# Designing a minibinder against Ferrimicrobium methanesulfonate monooxygenase

The target is methanesulfonate monooxygenase from Ferrimicrobium, or possibly one domain of it. Its binding site is made mostly of loops, with contributions from strands and helices, and mixes aromatic side chains, exposed backbone and charged groups.

Target sequence: MRFGIFLPPFHDFADPRAVVELASSAESAGWDGIFLWDHMLSEPGFAVADAWITMAAIASKTEVLRIGAMVTPLARRRPWVLARQIASLDHLSSGRLIVGVGLGDDGWREFSSFGEKVNPKDRATQLDEALELLQLFATGEAVDFNGVEYQVHAPPFLPRPLQRPVPIWVAGRWPNRRPMERASRYQGFFPIFAAPEPLAMPELDDIEAITQHLPPTGPVYDLVVRYAMSSANEPIEEAARLAEAGVTWILENFGAFGPDFETIREIVAAGPAGRA

The starting binder has 93 residues: SDRREELKRRMEELYEANGGRDPGELMRRFRRIVREIFGDEEEVIRRLIQQMRDFIDLLSFTGDEDNDDEYFRRAFDPLIDRAADVVDEHLRQ

Computed backbone of the complex, before any changes:
Amino acid sequence: MRFGIFLPPFHDFADPRAVVELASSAESAGWDGIFLWDHMLSEPGFAVADAWITMAAIASKTEVLRIGAMVTPLARRRPWVLARQIASLDHLSSGRLIVGVGLGDDGWREFSSFGEKVNPKDRATQLDEALELLQLFATGEAVDFNGVEYQVHAPPFLPRPLQRPVPIWVAGRWPNRRPMERASRYQGFFPIFAAPEPLAMPELDDIEAITQHLPPTGPVYDLVVRYAMSSANEPIEEAARLAEAGVTWILENFGAFGPDFETIREIVAAGPAGRA
Amino acid sequence: SDRREELKRRMEELYEANGGRDPGELMRRFRRIVREIFGDEEEVIRRLIQQMRDFIDLLSFTGDEDNDDEYFRRAFDPLIDRAADVVDEHLRQ
Repeated sequence: MRFGIFLPPFHDFADPRAVVELASSAESAGWDGIFLWDHMLSEPGFAVADAWITMAAIASKTEVLRIGAMVTPLARRRPWVLARQIASLDHLSSGRLIVGVGLGDDGWREFSSFGEKVNPKDRATQLDEALELLQLFATGEAVDFNGVEYQVHAPPFLPRPLQRPVPIWVAGRWPNRRPMERASRYQGFFPIFAAPEPLAMPELDDIEAITQHLPPTGPVYDLVVRYAMSSANEPIEEAARLAEAGVTWILENFGAFGPDFETIREIVAAGPAGRA
Repeated sequence: SDRREELKRRMEELYEANGGRDPGELMRRFRRIVREIFGDEEEVIRRLIQQMRDFIDLLSFTGDEDNDDEYFRRAFDPLIDRAADVVDEHLRQ
């Protein structure tokens, strides 16, 4: 079982320097990773920090901490621009990058505000074609791709990332099957549950059902869940039950309006609550 | 009480009208509902607004290309129950 911290891009976290300090503390305290929400917009009036710029700063100030955006909607990214950023950040981090991807959502008008395609099926085609293109660019060979959304005829795309492959985690709403089918072709799945409480533990029956649709979870395939484990009554036993059900990563979830920043710093400095 | 049941009824109507798919409209309409029911009772209004914000943040990470009505229904029903609990606690004071 691995443990990460999971941070929104607004409030106190709209300051990348504060996030870098928190990342350094997380590494010192034995956390396995730091993961950032990747939003273009949020609730009106919120300042939003860029996840990829912040991750680059984290990478330059940490040595072993895994780093990722959970998740970057590929339908609002040019695949070749993102491929350049993936290769560069993977090198900057010495092979610690994890690429979390998903369809995005237009609830805060992150697509419609900018003339992006809003239709979920169009965005799914963009997601699938972008994923194929990211793999092609990672080979370092010339790319010849003719899809519905993208047409690419490019010379060799160098450098290659350090990781072969860079792990890709695909997000999706449970119980929908297409996100899990997509995820089964990559390195992990990040289910988004319709939880009774925003910060509640995932239902074990749901985890067991999810694992039936995935490659065996463990050293080569990740099942990633978010949970406010620091608030759990029996965090070590709860983590053990999640691990037994097939969970490989728990992302400490503070929510958008959770504890104040000083409380979050204390939770991070104390280390992962579920670690035996 | 009448206010607790009024809130639940209006939240169900809100769900039927929105389905959780437009968080800006959902929040605006919910704010109006709670102010109409509770007036200037700021503490209960603040708690109810916070619950709706948490719900909206839960939904903002990723969409889906398939029909997600089951997902929204499973997320919204507990929100109604938690809102009713907040009102019950308020009325005991």

All structures and outcomes here are computed rather than measured, so read every effect on binding as a prediction.

The binder meets the site through helices 2, 3 and 4 and the loop joining the last two. Each variant makes one replacement in the binder and is compared with the running best, which is initially the starting design.

## 1. Y71->Q

Y71->Q, in helix 4, is predicted to destabilize the complex severely. The binder's tyrosine lies against target residues R173, F193 and A194, whereas the glutamine variant has no reliably modeled binding position. Glutamine is smaller, more flexible and more polar, so it probably cannot supply the broad surface that the ring offers this patch. Y71 stays.

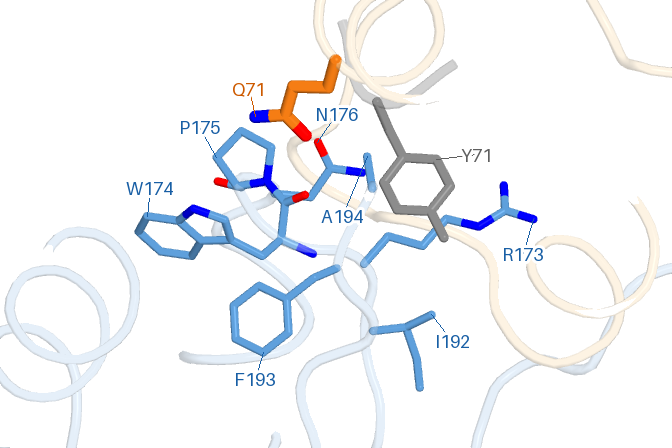
Y71->Q laid onto the earlier design's pose, with the old side chain in gray, the new one in orange and target residues, including R173, F193 and A194, in blue. Throughout, dashed lines are the polar contacts of just the one model drawn; the description keeps to bonds found in a majority of the models.

## 2. E65->L

A large reduction in affinity is expected from E65->L, in the binder's loop. The glutamate rests against target A124 and R178 and forms salt bridges with target R178 and R182. With leucine, the binder's placement becomes uncertain. Leucine offers nonpolar surface but no charge to pair with the arginines, which is a likely cause of the loss.

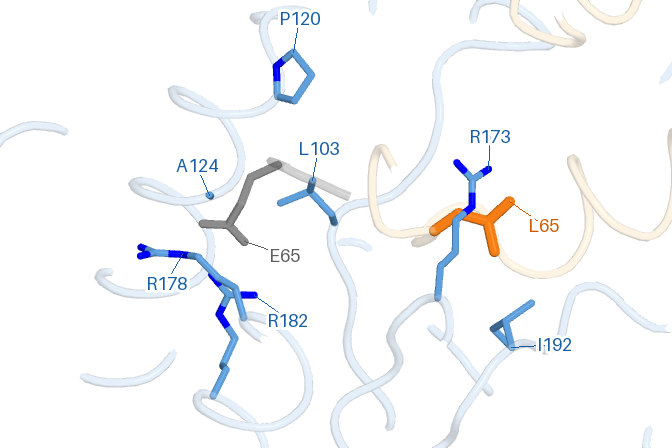
E65->L superimposed on the earlier pose, near target A124, R178 and R182.

## 3. D57->L

D57->L, in helix 3, is computed to be about neutral. The aspartate touches target A256, and leucine extends that contact to target W37, W108 and F257. Binder S60 also picks up target W108, but binder I56 loses it, and binder R82 loses its hydrogen bond to the backbone of target P196.

Leucine suits these aromatic neighbors, yet the gains and losses may cancel. It pays to look beyond the replaced residue when judging a variant. The running best keeps D57.

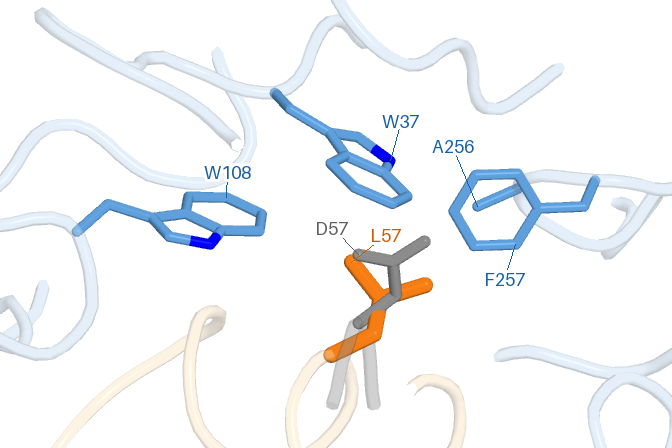
D57->L with target W37, W108, A256 and F257.

## 4. D64->Y

The loop replacement D64->Y is computed to be highly unfavorable. The aspartate sits against target N176 and hydrogen-bonds to it, while the tyrosine variant yields no dependable model of the complex. A short polar side chain is well suited to a close hydrogen bond. A bulky ring plausibly breaks that bond and crowds the loop.

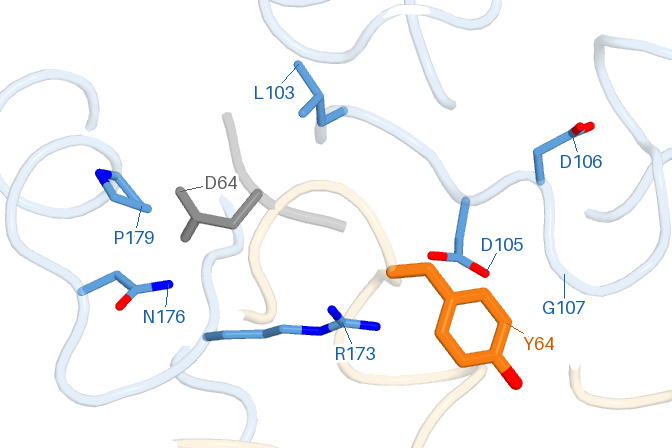
D64->Y overlaid on the earlier pose, with target D105, R173, N176 and P179 among the residues shown.

## 5. L58->K

L58->K, in helix 3, is expected to reduce affinity sharply. The leucine only grazes target I192, F193, A195 and R226, yet the lysine variant cannot be placed with any certainty. Losing such light contacts hardly explains so large an effect. More likely, the cost comes from putting a positive charge among nonpolar groups and near an arginine.

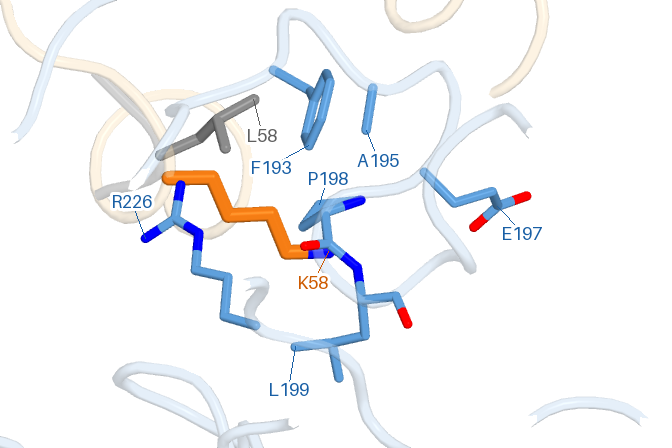
L58->K laid onto the earlier pose, beside target F193, A195 and R226.

## 6. F61->Q

Predicted stability is essentially unchanged by F61->Q, at the end of helix 3. The phenylalanine contacts target F6, W37, I192 and R226, and glutamine retains only I192 and R226. The contacts alone would suggest a penalty, so the ring's packing with the target's aromatics may contribute less than it appears to. F61 remains in the running best.

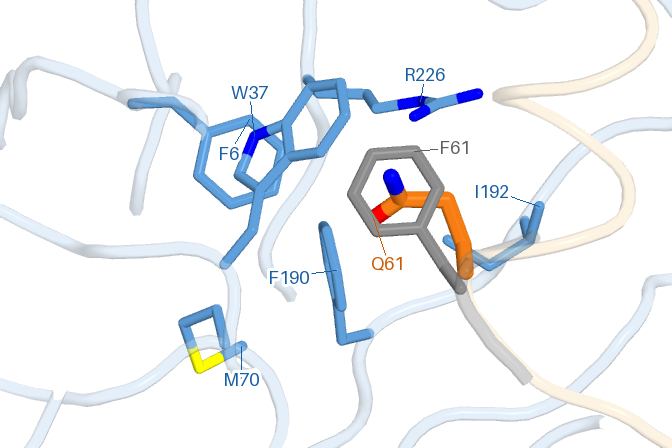
F61->Q among target F6, W37, I192 and R226.

## 7. A75->E

A75->E, in helix 4, is predicted to destabilize the complex greatly. The alanine's methyl group meets target A194, and with glutamate there is no trustworthy bound arrangement. A contact between alanines implies close approach, which probably leaves little room for a longer side chain. Target A194 also offers no charge to complement a carboxylate.

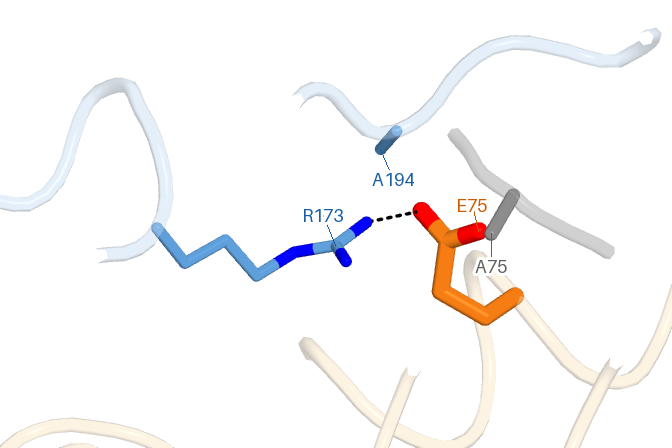
A75->E with target R173 and A194.

## 8. E65->D

E65->D is computed to be strongly unfavorable. The binder's glutamate reaches target R178 and R182, but the aspartate variant is too uncertain to assign contacts. Aspartate keeps the charge and is one methylene shorter. Taken with the leucine variant, this suggests that the position needs both a negative charge and the length to deliver it.

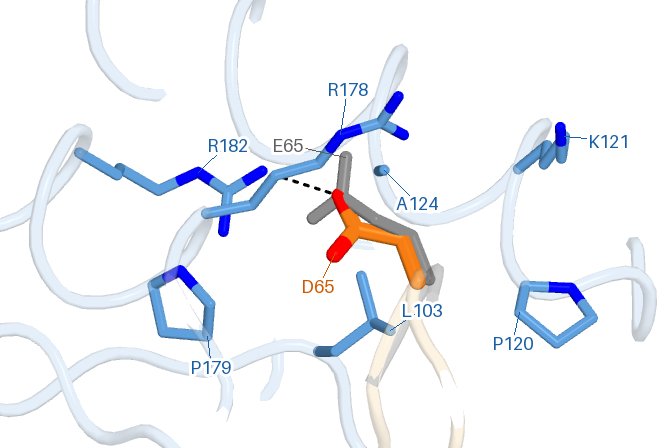
E65->D near target K121, A124, R178 and R182.

## 9. T62->M

Affinity is expected to be much reduced by T62->M, in the binder's loop. The threonine hydrogen-bonds to the backbone of target L103 and fits against target A171 and G172, while its own backbone bonds to target R173. No reliable binding geometry emerges for methionine. It lacks the hydroxyl and is longer, so it may both lose the side-chain bond and push the loop away.

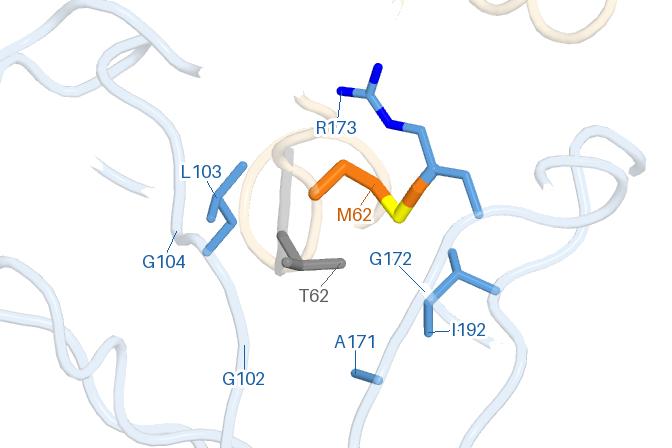
T62->M with target L103, A171, G172 and R173.

## 10. A75->L

A75->L is predicted to destabilize the complex, though less severely than glutamate does. The alanine's contact with target A194 again gives way to an uncertain placement. Since leucine is uncharged, charge cannot be the whole problem at this position, and excess bulk is the likely shared cause. The starting design is still the running best.

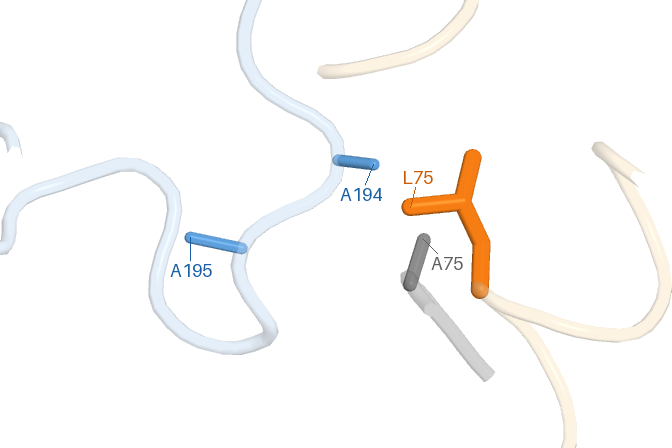
A75->L beside target A194 and A195.

## 11. F72->R

F72->R, in helix 4, is expected to enhance affinity greatly. The phenylalanine lies against target R173, and the new arginine puts a like charge near that same residue. Elsewhere, binder L58 gains contact with target A194 and binder Y71 gains a hydrogen bond to the backbone of target I192, while binder R82 loses its bond to the backbone of target P196.

The local contact does not explain the gain, since neighboring arginines would ordinarily repel. Nearby acidic groups, such as binder D68, may offset the charge and let the helix settle differently. This variant becomes the running best, and R72 is carried forward.

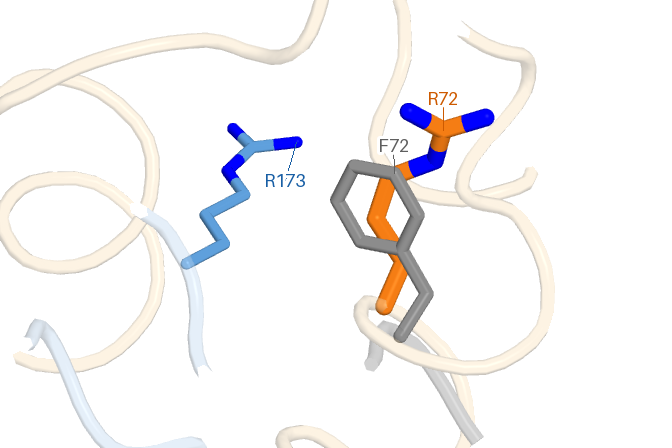
F72->R next to target R173.

## 12. M27->L

M27->L, in helix 2, is computed to be favorable. Both side chains only brush target E43, so the direct contact offers no explanation. The differences appear elsewhere: binder D54 meets target P198, binder R74 meets target P175, and binder D64 hydrogen-bonds to the backbone of target R173.

Leucine is less flexible than methionine and may adjust the binder's own packing or its seating on the target. L27 joins R72 in the running best.

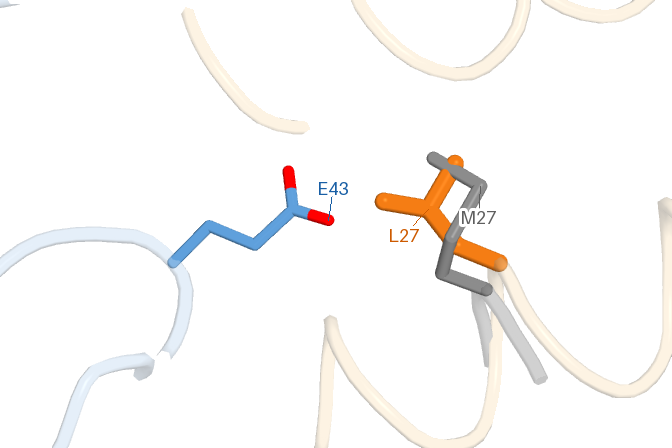
M27->L with target E43.

## 13. Y71->F

Y71->F is expected to leave affinity about where it is. In the running best, the tyrosine contacts target R173, F193 and A194 and hydrogen-bonds to the backbone of target I192 and F193. Phenylalanine touches all of these residues without the hydrogen bonds. Contacts from binder L58 to target P196 and from binder R74 to target P175 also disappear.

Set beside the glutamine variant, this suggests that the ring matters much more than its hydroxyl. Y71 is retained.

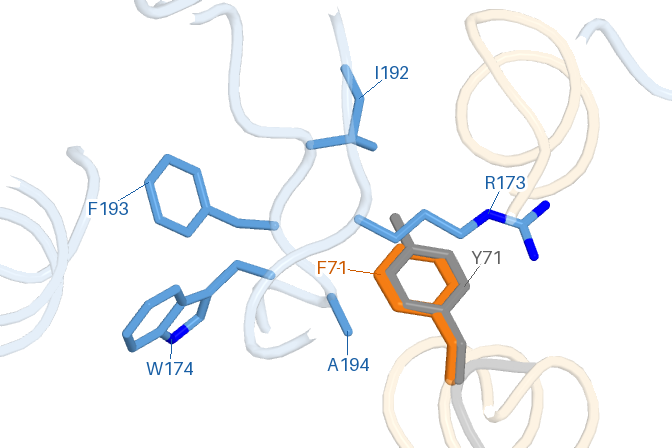
Y71->F among target R173, I192, F193 and A194.

## 14. F61->L

F61->L is computed to make no appreciable difference. Leucine keeps the phenylalanine's contacts with target F6, W37, I192 and R226. Glutamine is also tolerated here, so the position seems not to require an aromatic ring, despite its aromatic neighbors. The running best is unchanged.

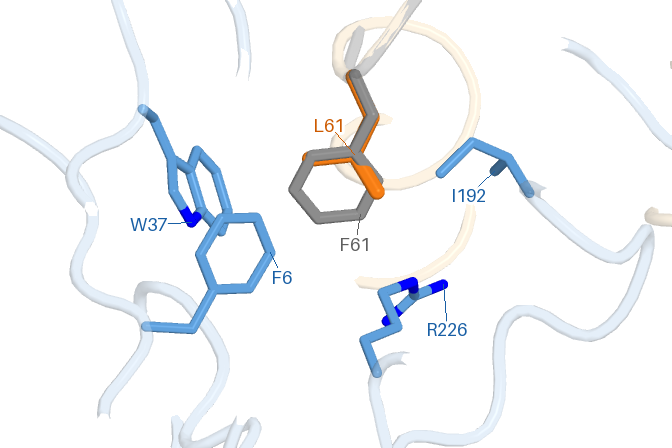
F61->L with target F6, W37, I192 and R226.

## 15. D68->W

Severe destabilization is predicted for D68->W, in helix 4. The aspartate forms a salt bridge with target R173, although it also lies near the negative charge of target D105. The tryptophan variant has no well-defined bound position. Any relief from that repulsion is probably outweighed by the lost salt bridge, the bulk of the indole, or both.

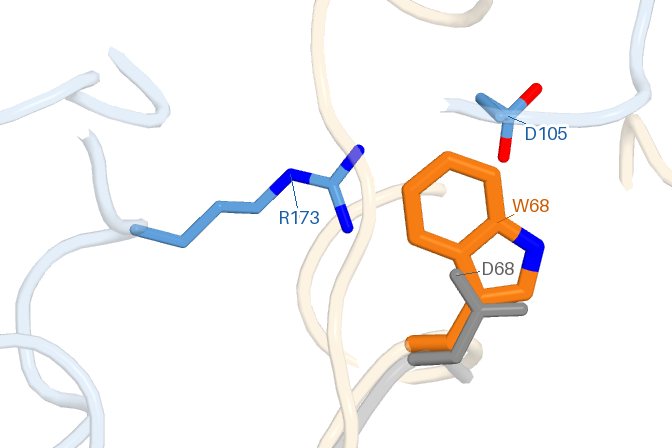
D68->W near target D105 and R173.

## 16. A75->G

A75->G is expected to reduce affinity by a large margin. Without the methyl group, contact with target A194 becomes marginal. Binder D64 also loses its hydrogen bond to the backbone of target R173 and its packing against target R173 and P179.

Glycine may both leave a gap and loosen helix 4, with effects that reach the preceding loop. Since glutamate and leucine also fare worse, alanine appears to balance small size with helix stability, and it stays.

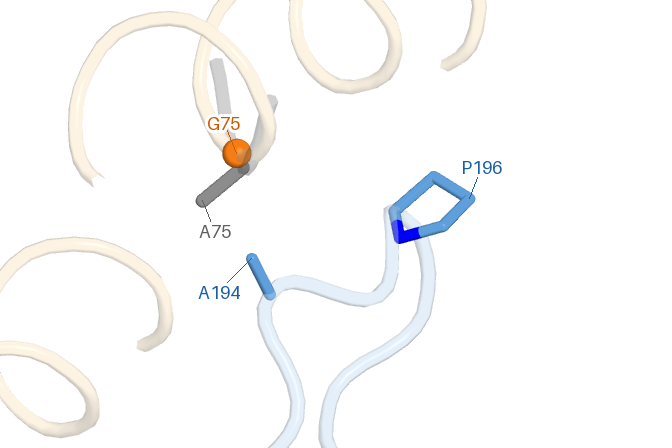
A75->G beside target A194 and P196.

## 17. P23->F

P23->F, in helix 2, is predicted to stabilize the complex. The proline rests against target G107 and W108. Phenylalanine keeps those contacts and adds a hydrogen bond between its backbone and that of G107. Proline has no backbone NH to donate, so the benefit may come from the main chain as well as the larger ring.

Elsewhere, binder L27 closes in on target E43, binder P78 meets target P196, and binder R74 hydrogen-bonds to the backbone of target W174. In exchange, binder L58 loses target A194 and P196, and binder Y71 loses its bond to the backbone of target F193. F23 is carried forward.

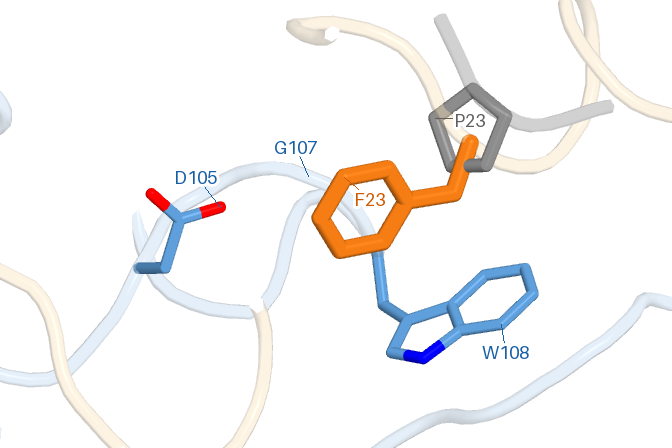
P23->F with target D105, G107 and W108.

## The overall best design

The best design combines P23->F/M27->L/F72->R: SDRREELKRRMEELYEANGGRDFGELLRRFRRIVREIFGDEEEVIRRLIQQMRDFIDLLSFTGDEDNDDEYRRRAFDPLIDRAADVVDEHLRQ

Its complex is predicted to be far more stable than the starting one, and its interface is modeled with confidence. In this model, binder R72 forms a salt bridge with target D105 while remaining near target R173. That pairing may help explain why arginine is favored, although it is not seen when the replacement is first made.

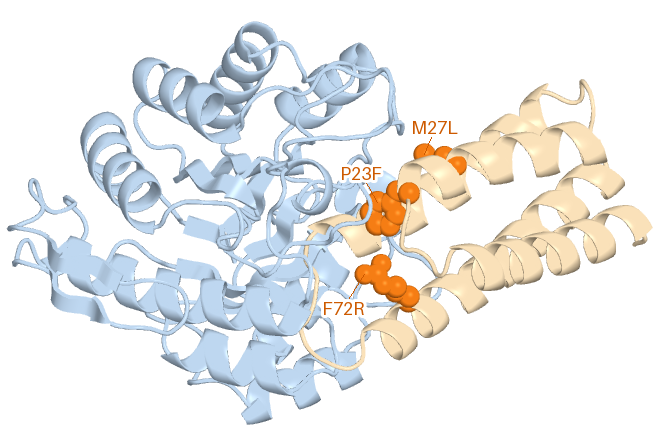
The final complex, with the target in pale blue, the binder in pale orange and the replaced side chains F23, L27 and R72 as orange spheres.

## What this target wants from a binder

The predictions favor a closely fitted polar loop. On the binder, that means a small hydroxyl-bearing T62 for the backbone of target L103, a short hydrogen-bonding D64 for target N176, and a full-length acidic E65 for target R178 and R182. Avoid bulky replacements at 62 and 64, and avoid shortening or neutralizing 65.

Along binder helix 4, they favor acidic D68 facing target R173, an aromatic ring at 71, arginine over phenylalanine at 72, and alanine at 75. Tryptophan at 68, glutamine at 71, and either larger side chains or glycine at 75 are all computed to be unfavorable.

In binder helix 2, the models prefer phenylalanine to proline at 23, beside target G107 and W108, and leucine to methionine at 27. In helix 3, they favor nonpolar leucine over lysine at 58, however light its contacts look. Binder positions 57 and 61 tolerate the replacements tried, so the predictions leave more freedom there than in the loop or helix 4.